The target is a glutathione S-transferase from Pseudomonas: MPGGLDQRLRALRLIGLGLVACEKSVQIYYERTLRPAHVQFEPWVERVEEQLAAAYSALERELEMQPLKTDGSIAQDGITLAVAWSFTNLVVPEQVEAGRFPRISEFTEYAEGLGVFVDTPIE

The starting design is a 74-residue minibinder: MDDDDDDDDDDDEKKEELIKMIVKMWRRAMSLFKKIMKKKKGGGDDNARSTLEAMEQFLIALIASTLFYFFFIN

Folding the sequences together gives this model.
């Protein structure tokens, strides 16, 4: 864990935002894919889409203000961010168009290139 | 005009696939956490246990809410 209290609080914030992004991704996938189109409740879906975009915008801003290290290391906040981003791209890729969150995308590419990630593939 | 004929099988298959993707994502994340805890001197103490427990609680909540949608609302 990071040593300072501020660093721990920041790490927890990144983890929490990443987990919110996962939850919203599941909610959108369920409504768009598993419910018939004519019974989908559009105002609900739009709200969830806004919440997903807000979570990734907050994460992008956090990386802009204080980048995560790309020096061969990774901690729990970086893992959560990379896994969340990959999950959203897997289940609802249309929600995260290329270029909208470039710092998250670049960090995830860094993380996926790490030996620990390469040795831990999605099954 | 595509393929809407497989609603029954398609629906069950999509639900199962979503749960599998969630479980795979979670297992990967947990495996990654364990690996970095070992590298980090990690006597496996308070921080490692707390982080692992929080991630388990989130996975349980995510799976439970997904199953609730599959079996109780739908």

The site is mostly helical. It runs from the target's Leu19, Cys22 and Val26 to Tyr29, Tyr30 and Leu34, and across Ile79, Val83 and Phe87 to Glu112, Val116, Phe117 and the C-terminal loop. The binder meets it with two helices.

Every structure and binding outcome here is a computer prediction, with nothing measured in the lab. Each trial mutates the working design, the best binder so far.

## Trial 1: K14E and L18N

In the binder's first helix, Lys14 rests on target Leu34, and Leu18 on target Tyr29. With both mutations, the binder is predicted to grip about as tightly as the working design, which stays in place. Neither new residue makes a steady contact, but the pose changes, so the tie says little about the original contacts.

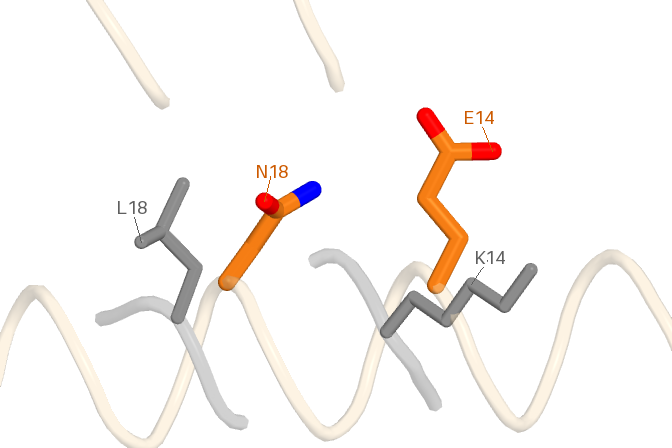
L18N and K14E with the old binder overlaid on the new pose, old side chains gray and new ones orange, and no target residue (blue in other close-ups) near enough to draw. Each close-up shows one of several predicted models, with close polar atoms joined by dashes; the text goes by what most predictions agree on, which may be fewer bonds.

## Trial 2: N47I and Y69I

In the second helix, Asn47 has no steady partner, while Tyr69 packs against target Tyr30 and hydrogen-bonds to it through the backbone. The mutant is modelled as neither tighter nor weaker and is set aside. Ile47 reaches target Arg8, and Ile69 keeps the packing without the hydrogen bond, so gain and loss may cancel.

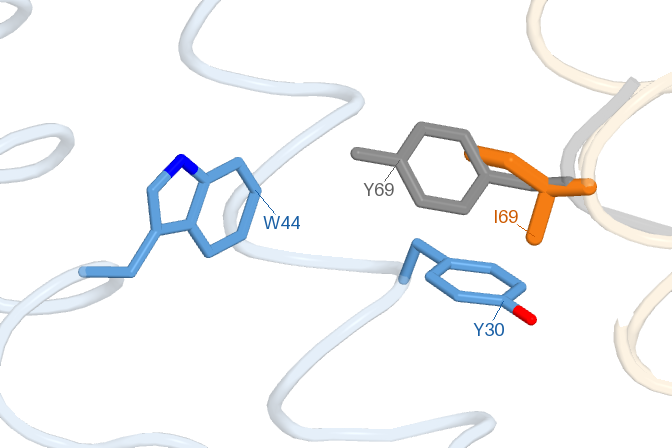
Y69I beside target Tyr30 and Trp44.

## Trial 3: I36V and N47E

Ile36, in the first helix, touches target Ile74 and Ile79; Asn47 has no lasting contact. This pair likely wins on binding by a wide margin, and becomes the working design.

Val36 keeps only Ile74, and Glu47 grazes target Arg8. Elsewhere a few contacts lapse, but binder Trp26 gains target Leu19 and binder Tyr69 gains target Trp44. A smaller side chain may let the helices settle, or the acid may suit the nearby arginine; neither mutation can be credited alone.

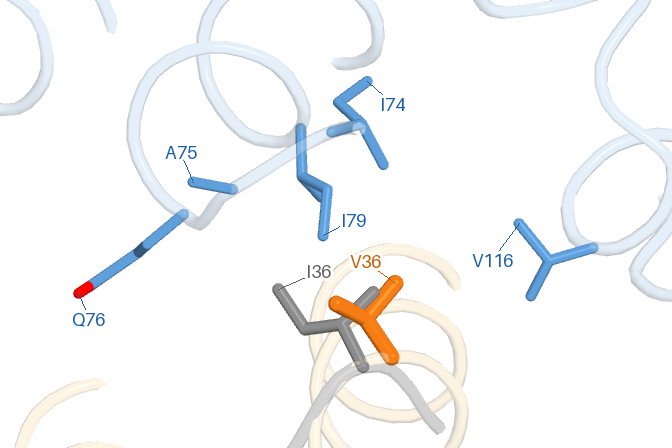
I36V among target Ile74, Gln76, Ile79 and Val116.

## Trial 4: M21L and A48N

Met21 lies against target Tyr29 and Val91, while Ala48 makes no steady contact. For predicted binding, the pair is strongly detrimental. Leu21 only brushes target Phe87 and Val91, Asn48 finds no partner, and binder Trp26 loses target Leu19. Branched leucine may lack methionine's reach, though asparagine could also unsettle the second helix.

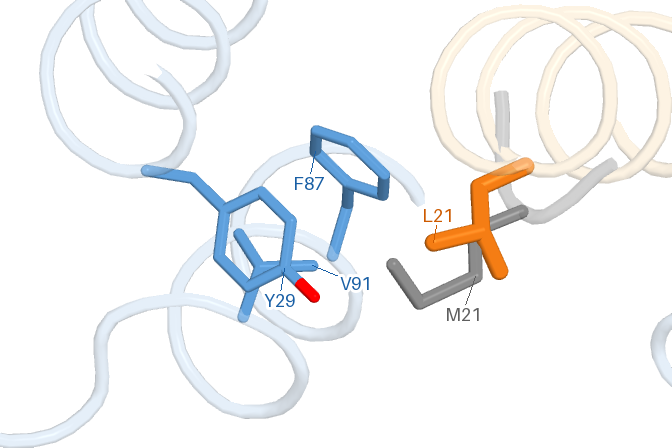
M21L with target Tyr29, Phe87 and Val91.

## Trial 5: K14R and F33M

Lys14 contacts target Leu34, and Phe33 contacts target Gln76. I'd call these mutations a clear loser, by a large predicted margin. Arg14 hydrogen-bonds to the backbone of target Thr33, and Met33 touches target Gln76 and Ile79, but the Trp26 contact with target Leu19 again disappears. A rigid ring at 33 may seat the helix better than a flexible chain.

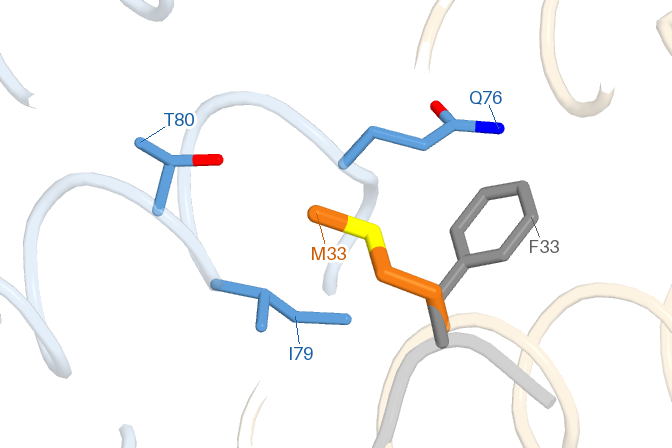
F33M near target Gln76, Ile79 and Thr80.

## Trial 6: M25L and R28Y

Met25 nestles among target Cys22, Val83 and Phe87. Arg28 forms a salt bridge with target Glu112, hydrogen-bonds to the Thr120 backbone and leans on Ile122. As far as modelled binding goes, replacing both is very harmful. The model cannot place the mutant reliably. Tyrosine has no charge to offer Glu112, and leucine may fit Met25's pocket poorly; either could be responsible.

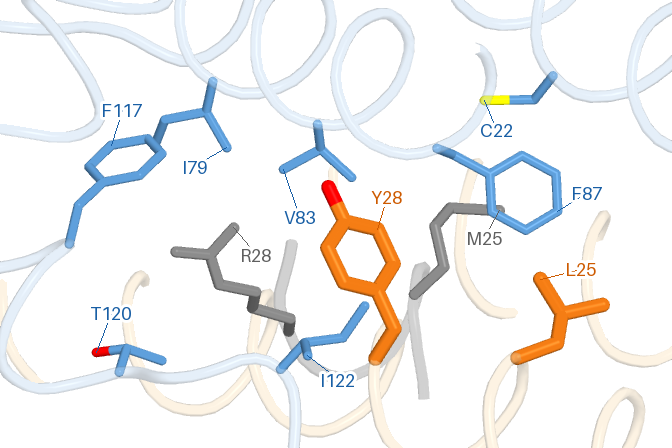
R28Y and M25L overlaid on the earlier pose, with target Cys22, Val83, Phe87, Thr120 and Ile122.

## Trial 7: L18F and N74S

Leu18 touches target Tyr29 and Leu34, and the binder's terminal Asn74 makes a backbone hydrogen bond with target Arg35. After these mutations, the expected grip is far looser. Phe18 adds target Val26, Phe87 and Val91 to its partners, but binder Met21 loses target Tyr29, and Ser74 gives up the hydrogen bond. The ring may be crowding its neighbor: touching more need not mean fitting better.

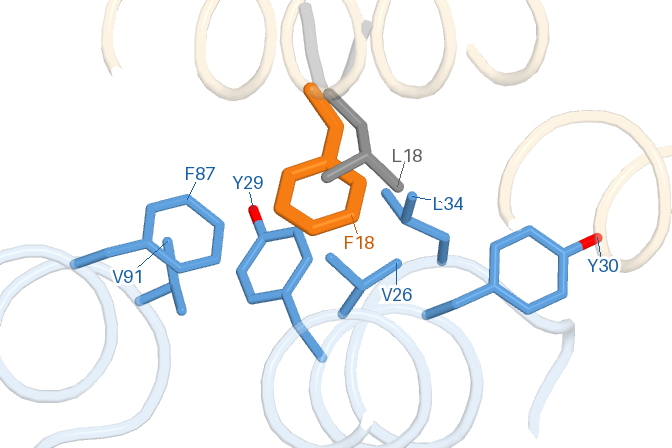
L18F amid target Val26, Tyr29, Leu34, Phe87 and Val91.

## Trial 8: L32S and K35L

Leu32 sits among target Ile79, Val116, Phe117 and Thr120. Lys35 lies along target Val116 and hydrogen-bonds to Thr120 and the Asp119 backbone. The mutant is predicted to be a much weaker binder, and has no dependable pose. The chemistry is probably reversed at both spots: small, polar serine faces a greasy pocket, while leucine's side chain cannot form hydrogen bonds.

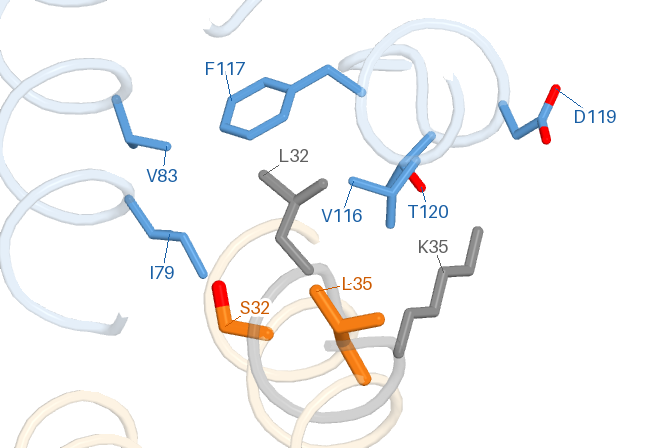
L32S and K35L overlaid on the earlier pose, with target Ile79, Val116, Phe117, Asp119 and Thr120.

## Trial 9: K24S and E47L

Lys24 just reaches target Ile122, and Glu47 just reaches target Arg8. Against the working design, this pair likely loses heavily. Ser24 packs against Ile122 and hydrogen-bonds to the backbone of target Glu123, and Leu47 rests on Arg8, yet binder Trp26 slips off target Leu19. Losing the acid near Arg8 may matter, as may serine's weak preference for helices.

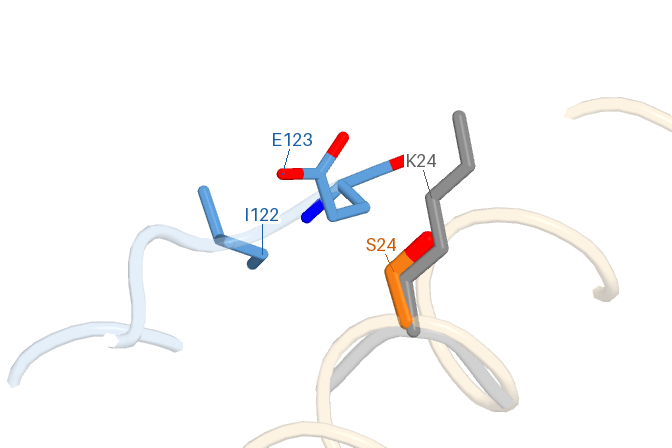
K24S next to target Ile122 and Glu123.

## Trial 10: F33E and F70M

Phe33 meets target Gln76, and Phe70, near the end of the second helix, meets target Tyr30. The computed effect on binding is severely detrimental. Both replacements keep the same partners, so the contacts do not explain the drop. The broad faces of the aromatic rings may be what is missed.

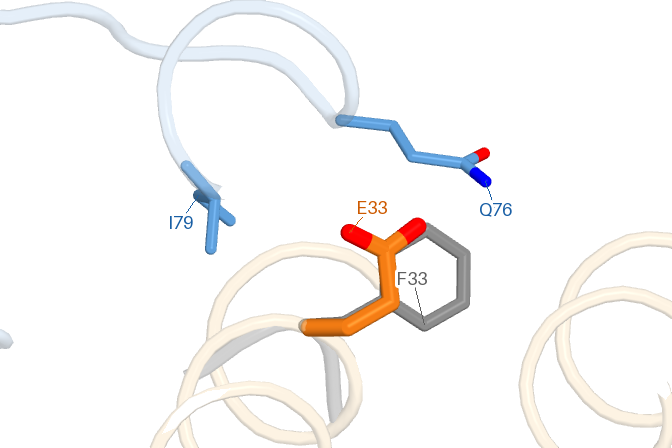
F33E with target Gln76 and Ile79.

## Trial 11: F58M and F70L

These second-helix phenylalanines touch target Leu19 and Tyr30, respectively. Going by the prediction, I'd call the pair a heavy loser. Again the partners are unchanged and offer no explanation. Both replacements are hydrophobic, which suggests that size or shape matters at one or both positions.

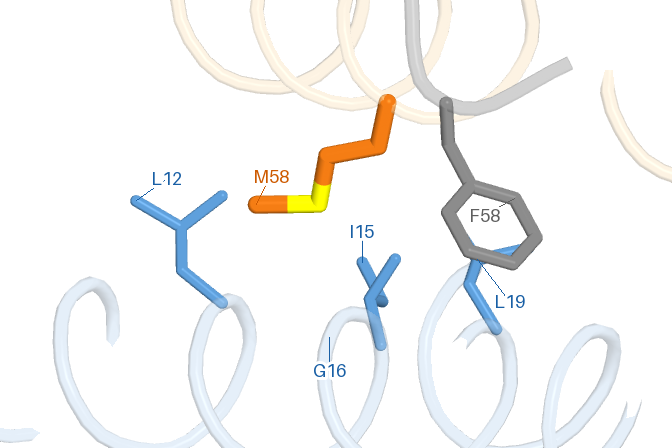
F58M near target Leu12, Ile15 and Leu19, with the old binder overlaid on the new pose.

## Trial 12: M21V and Y69I

Met21 contacts target Tyr29 and Val91. Tyr69 now packs against target Gln27, Tyr30 and Trp44, with a hydrogen bond to Gln27. As far as predicted binding goes, the pair does major damage.

Val21 touches only target Phe87, and Ile69 loses Trp44 and the hydrogen bond. Y69I was part of a tie in trial 2, so either shortening Met21 is the main cost or Tyr69 has since become more important.

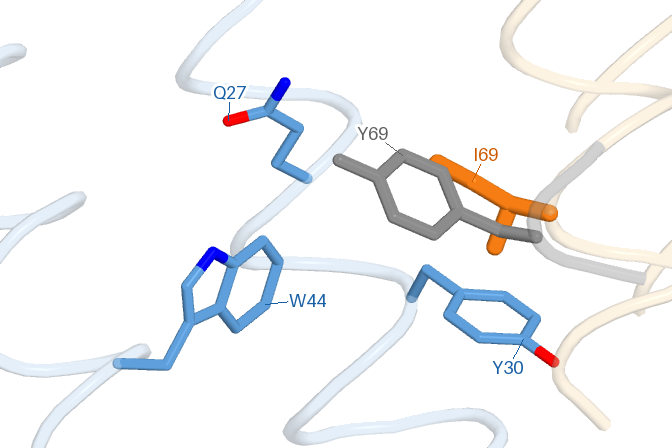
Y69I with target Gln27, Tyr30 and Trp44.

## Trial 13: K15R and I22Y

In the first helix, Lys15 skims target Leu34 and Ile22 rests on target Val26. With these mutations, the modelled grip is much looser. Arg15 behaves like the lysine, while Tyr22 reaches both Val26 and target Phe87. No lost contact explains the result, but a bulky ring with a hydroxyl may suit this hydrophobic patch poorly.

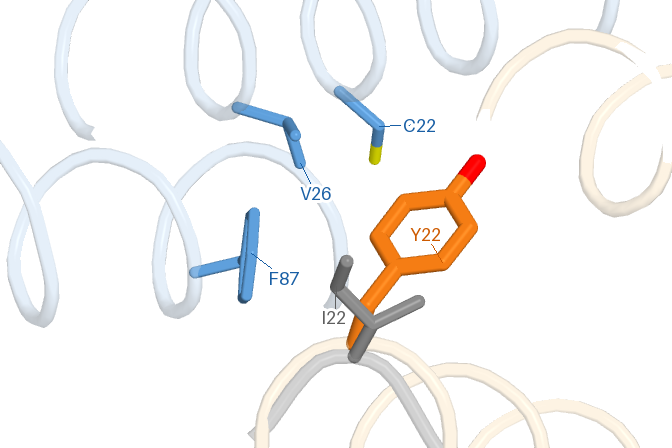
I22Y beside target Cys22, Val26 and Phe87.

## Trial 14: K24E and L32I

Lys24 is in glancing contact with target Ile122, and Leu32 occupies the pocket of target Ile79, Val116, Phe117 and Thr120. The mutant is predicted to be a tighter binder and takes over as the working design.

Ile32 keeps the same partners, while Glu24 merely brushes target Glu123. Nearby, binder Phe33 regains target Ile79 and binder Val36 picks up target Val116. Isoleucine's shape may improve the local packing, though K24E could also contribute.

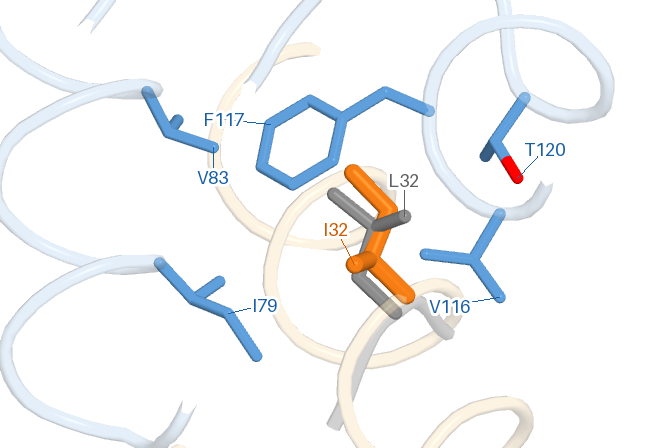
L32I among target Ile79, Val83, Val116, Phe117 and Thr120.

## Trial 15: E24M and A48N

Glu24 lightly touches target Glu123, and Ala48 has no steady partner. This pair likely loses to the working design by a long way. Met24 packs against Glu123, Asn48 stays unengaged, and binder Leu18 loses target Leu34. A48N also featured in the drop in trial 4, so helix-friendly alanine may be useful here, although the mutation is never tested alone.

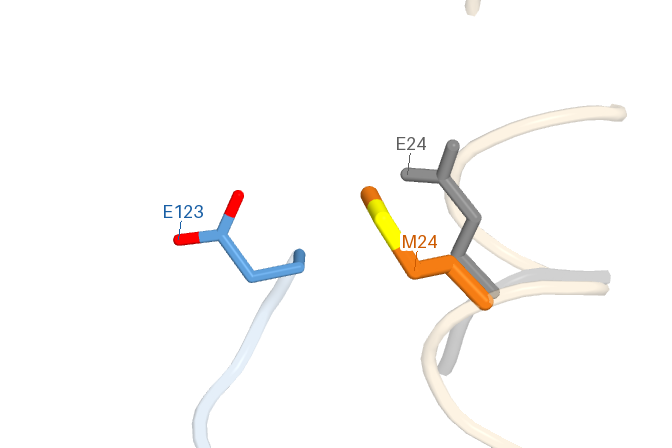
E24M next to target Glu123.

## Trial 16: K15R and F58K

Lys15 now lies on target Tyr30, and Phe58 on target Leu19. For expected binding, the pair is detrimental. Arg15 has no steady contact, while Lys58 stretches along target Ile15 and Leu19. Lysine's carbon chain can pack there, but it is probably a poor substitute for a ring and brings a charge to a nonpolar surface.

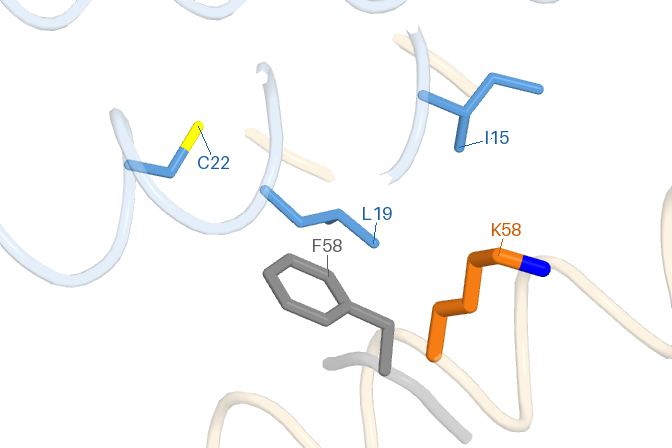
F58K with target Ile15, Leu19 and Cys22.

## Trial 17: L18R and I32A

Leu18 now touches target Val26, Tyr29, Tyr30 and Leu34, and Ile32 fills the pocket by target Ile79 and Phe117. I'd call this pair a loser, with far weaker predicted binding. The pose changes, and neither new residue holds a steady contact. Charging one hydrophobic anchor and trimming the other probably leaves too little to hold the helix in place.

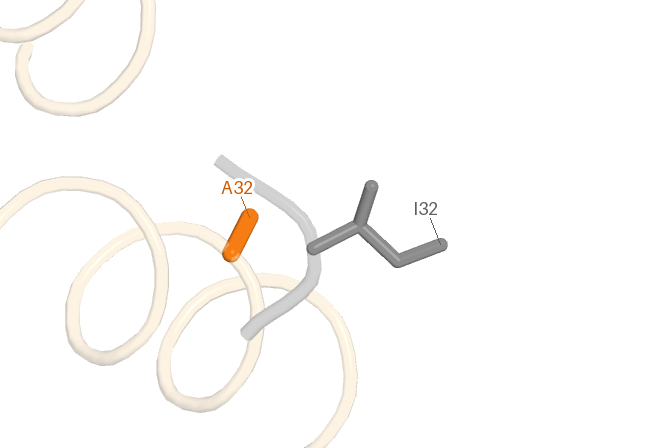
I32A with the old binder overlaid on the new pose and no target residue near enough to draw.

## What this target wants

The best design comes from trial 14. It carries K24E, L32I, I36V and N47E, has a confidently modelled interface, and is predicted to bind far better than the start.

Its sequence is: MDDDDDDDDDDDEKKEELIKMIVEMWRRAMSIFKKVMKKKKGGGDDEARSTLEAMEQFLIALIASTLFYFFFIN

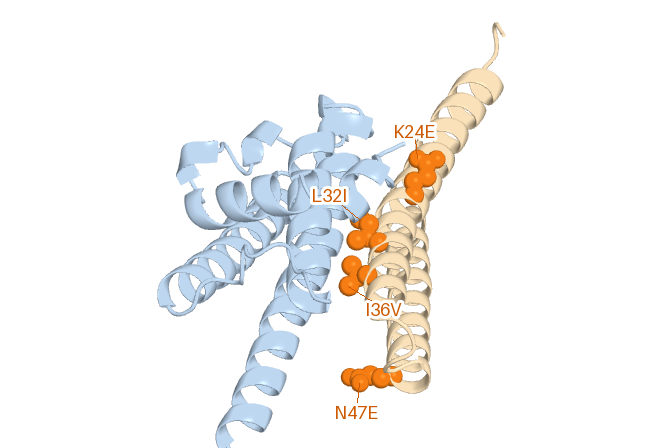
The final complex, with the target pale blue, the binder pale orange and the side chains that differ from the start as orange spheres.

The predictions favor a hydrophobic face along the binder's first helix: leucine at 18, methionine at 21 and 25, isoleucine at 22, and isoleucine or leucine filling the pocket at 32. Phe33 and the small Val36 complete that face, with Trp26 against target Leu19. Long, positively charged side chains handle the polar edge, Arg28 pairing with target Glu112 and Lys35 bonding to target Asp119 and Thr120.

On the second helix, the predictions favor rings: Phe58 on target Leu19, and Tyr69 and Phe70 around target Tyr30. The best design also has glutamate at the peripheral positions 24 and 47, and alanine at 48.

Avoid small residues at 32, extra bulk at 18 or 22, shorter chains at 21, and loss of the rings or the charged anchors. Since every mutation came in a pair, these preferences are inferences about individual positions. Across the trials, a well-matched shape appears to matter more to predicted binding than an extra contact.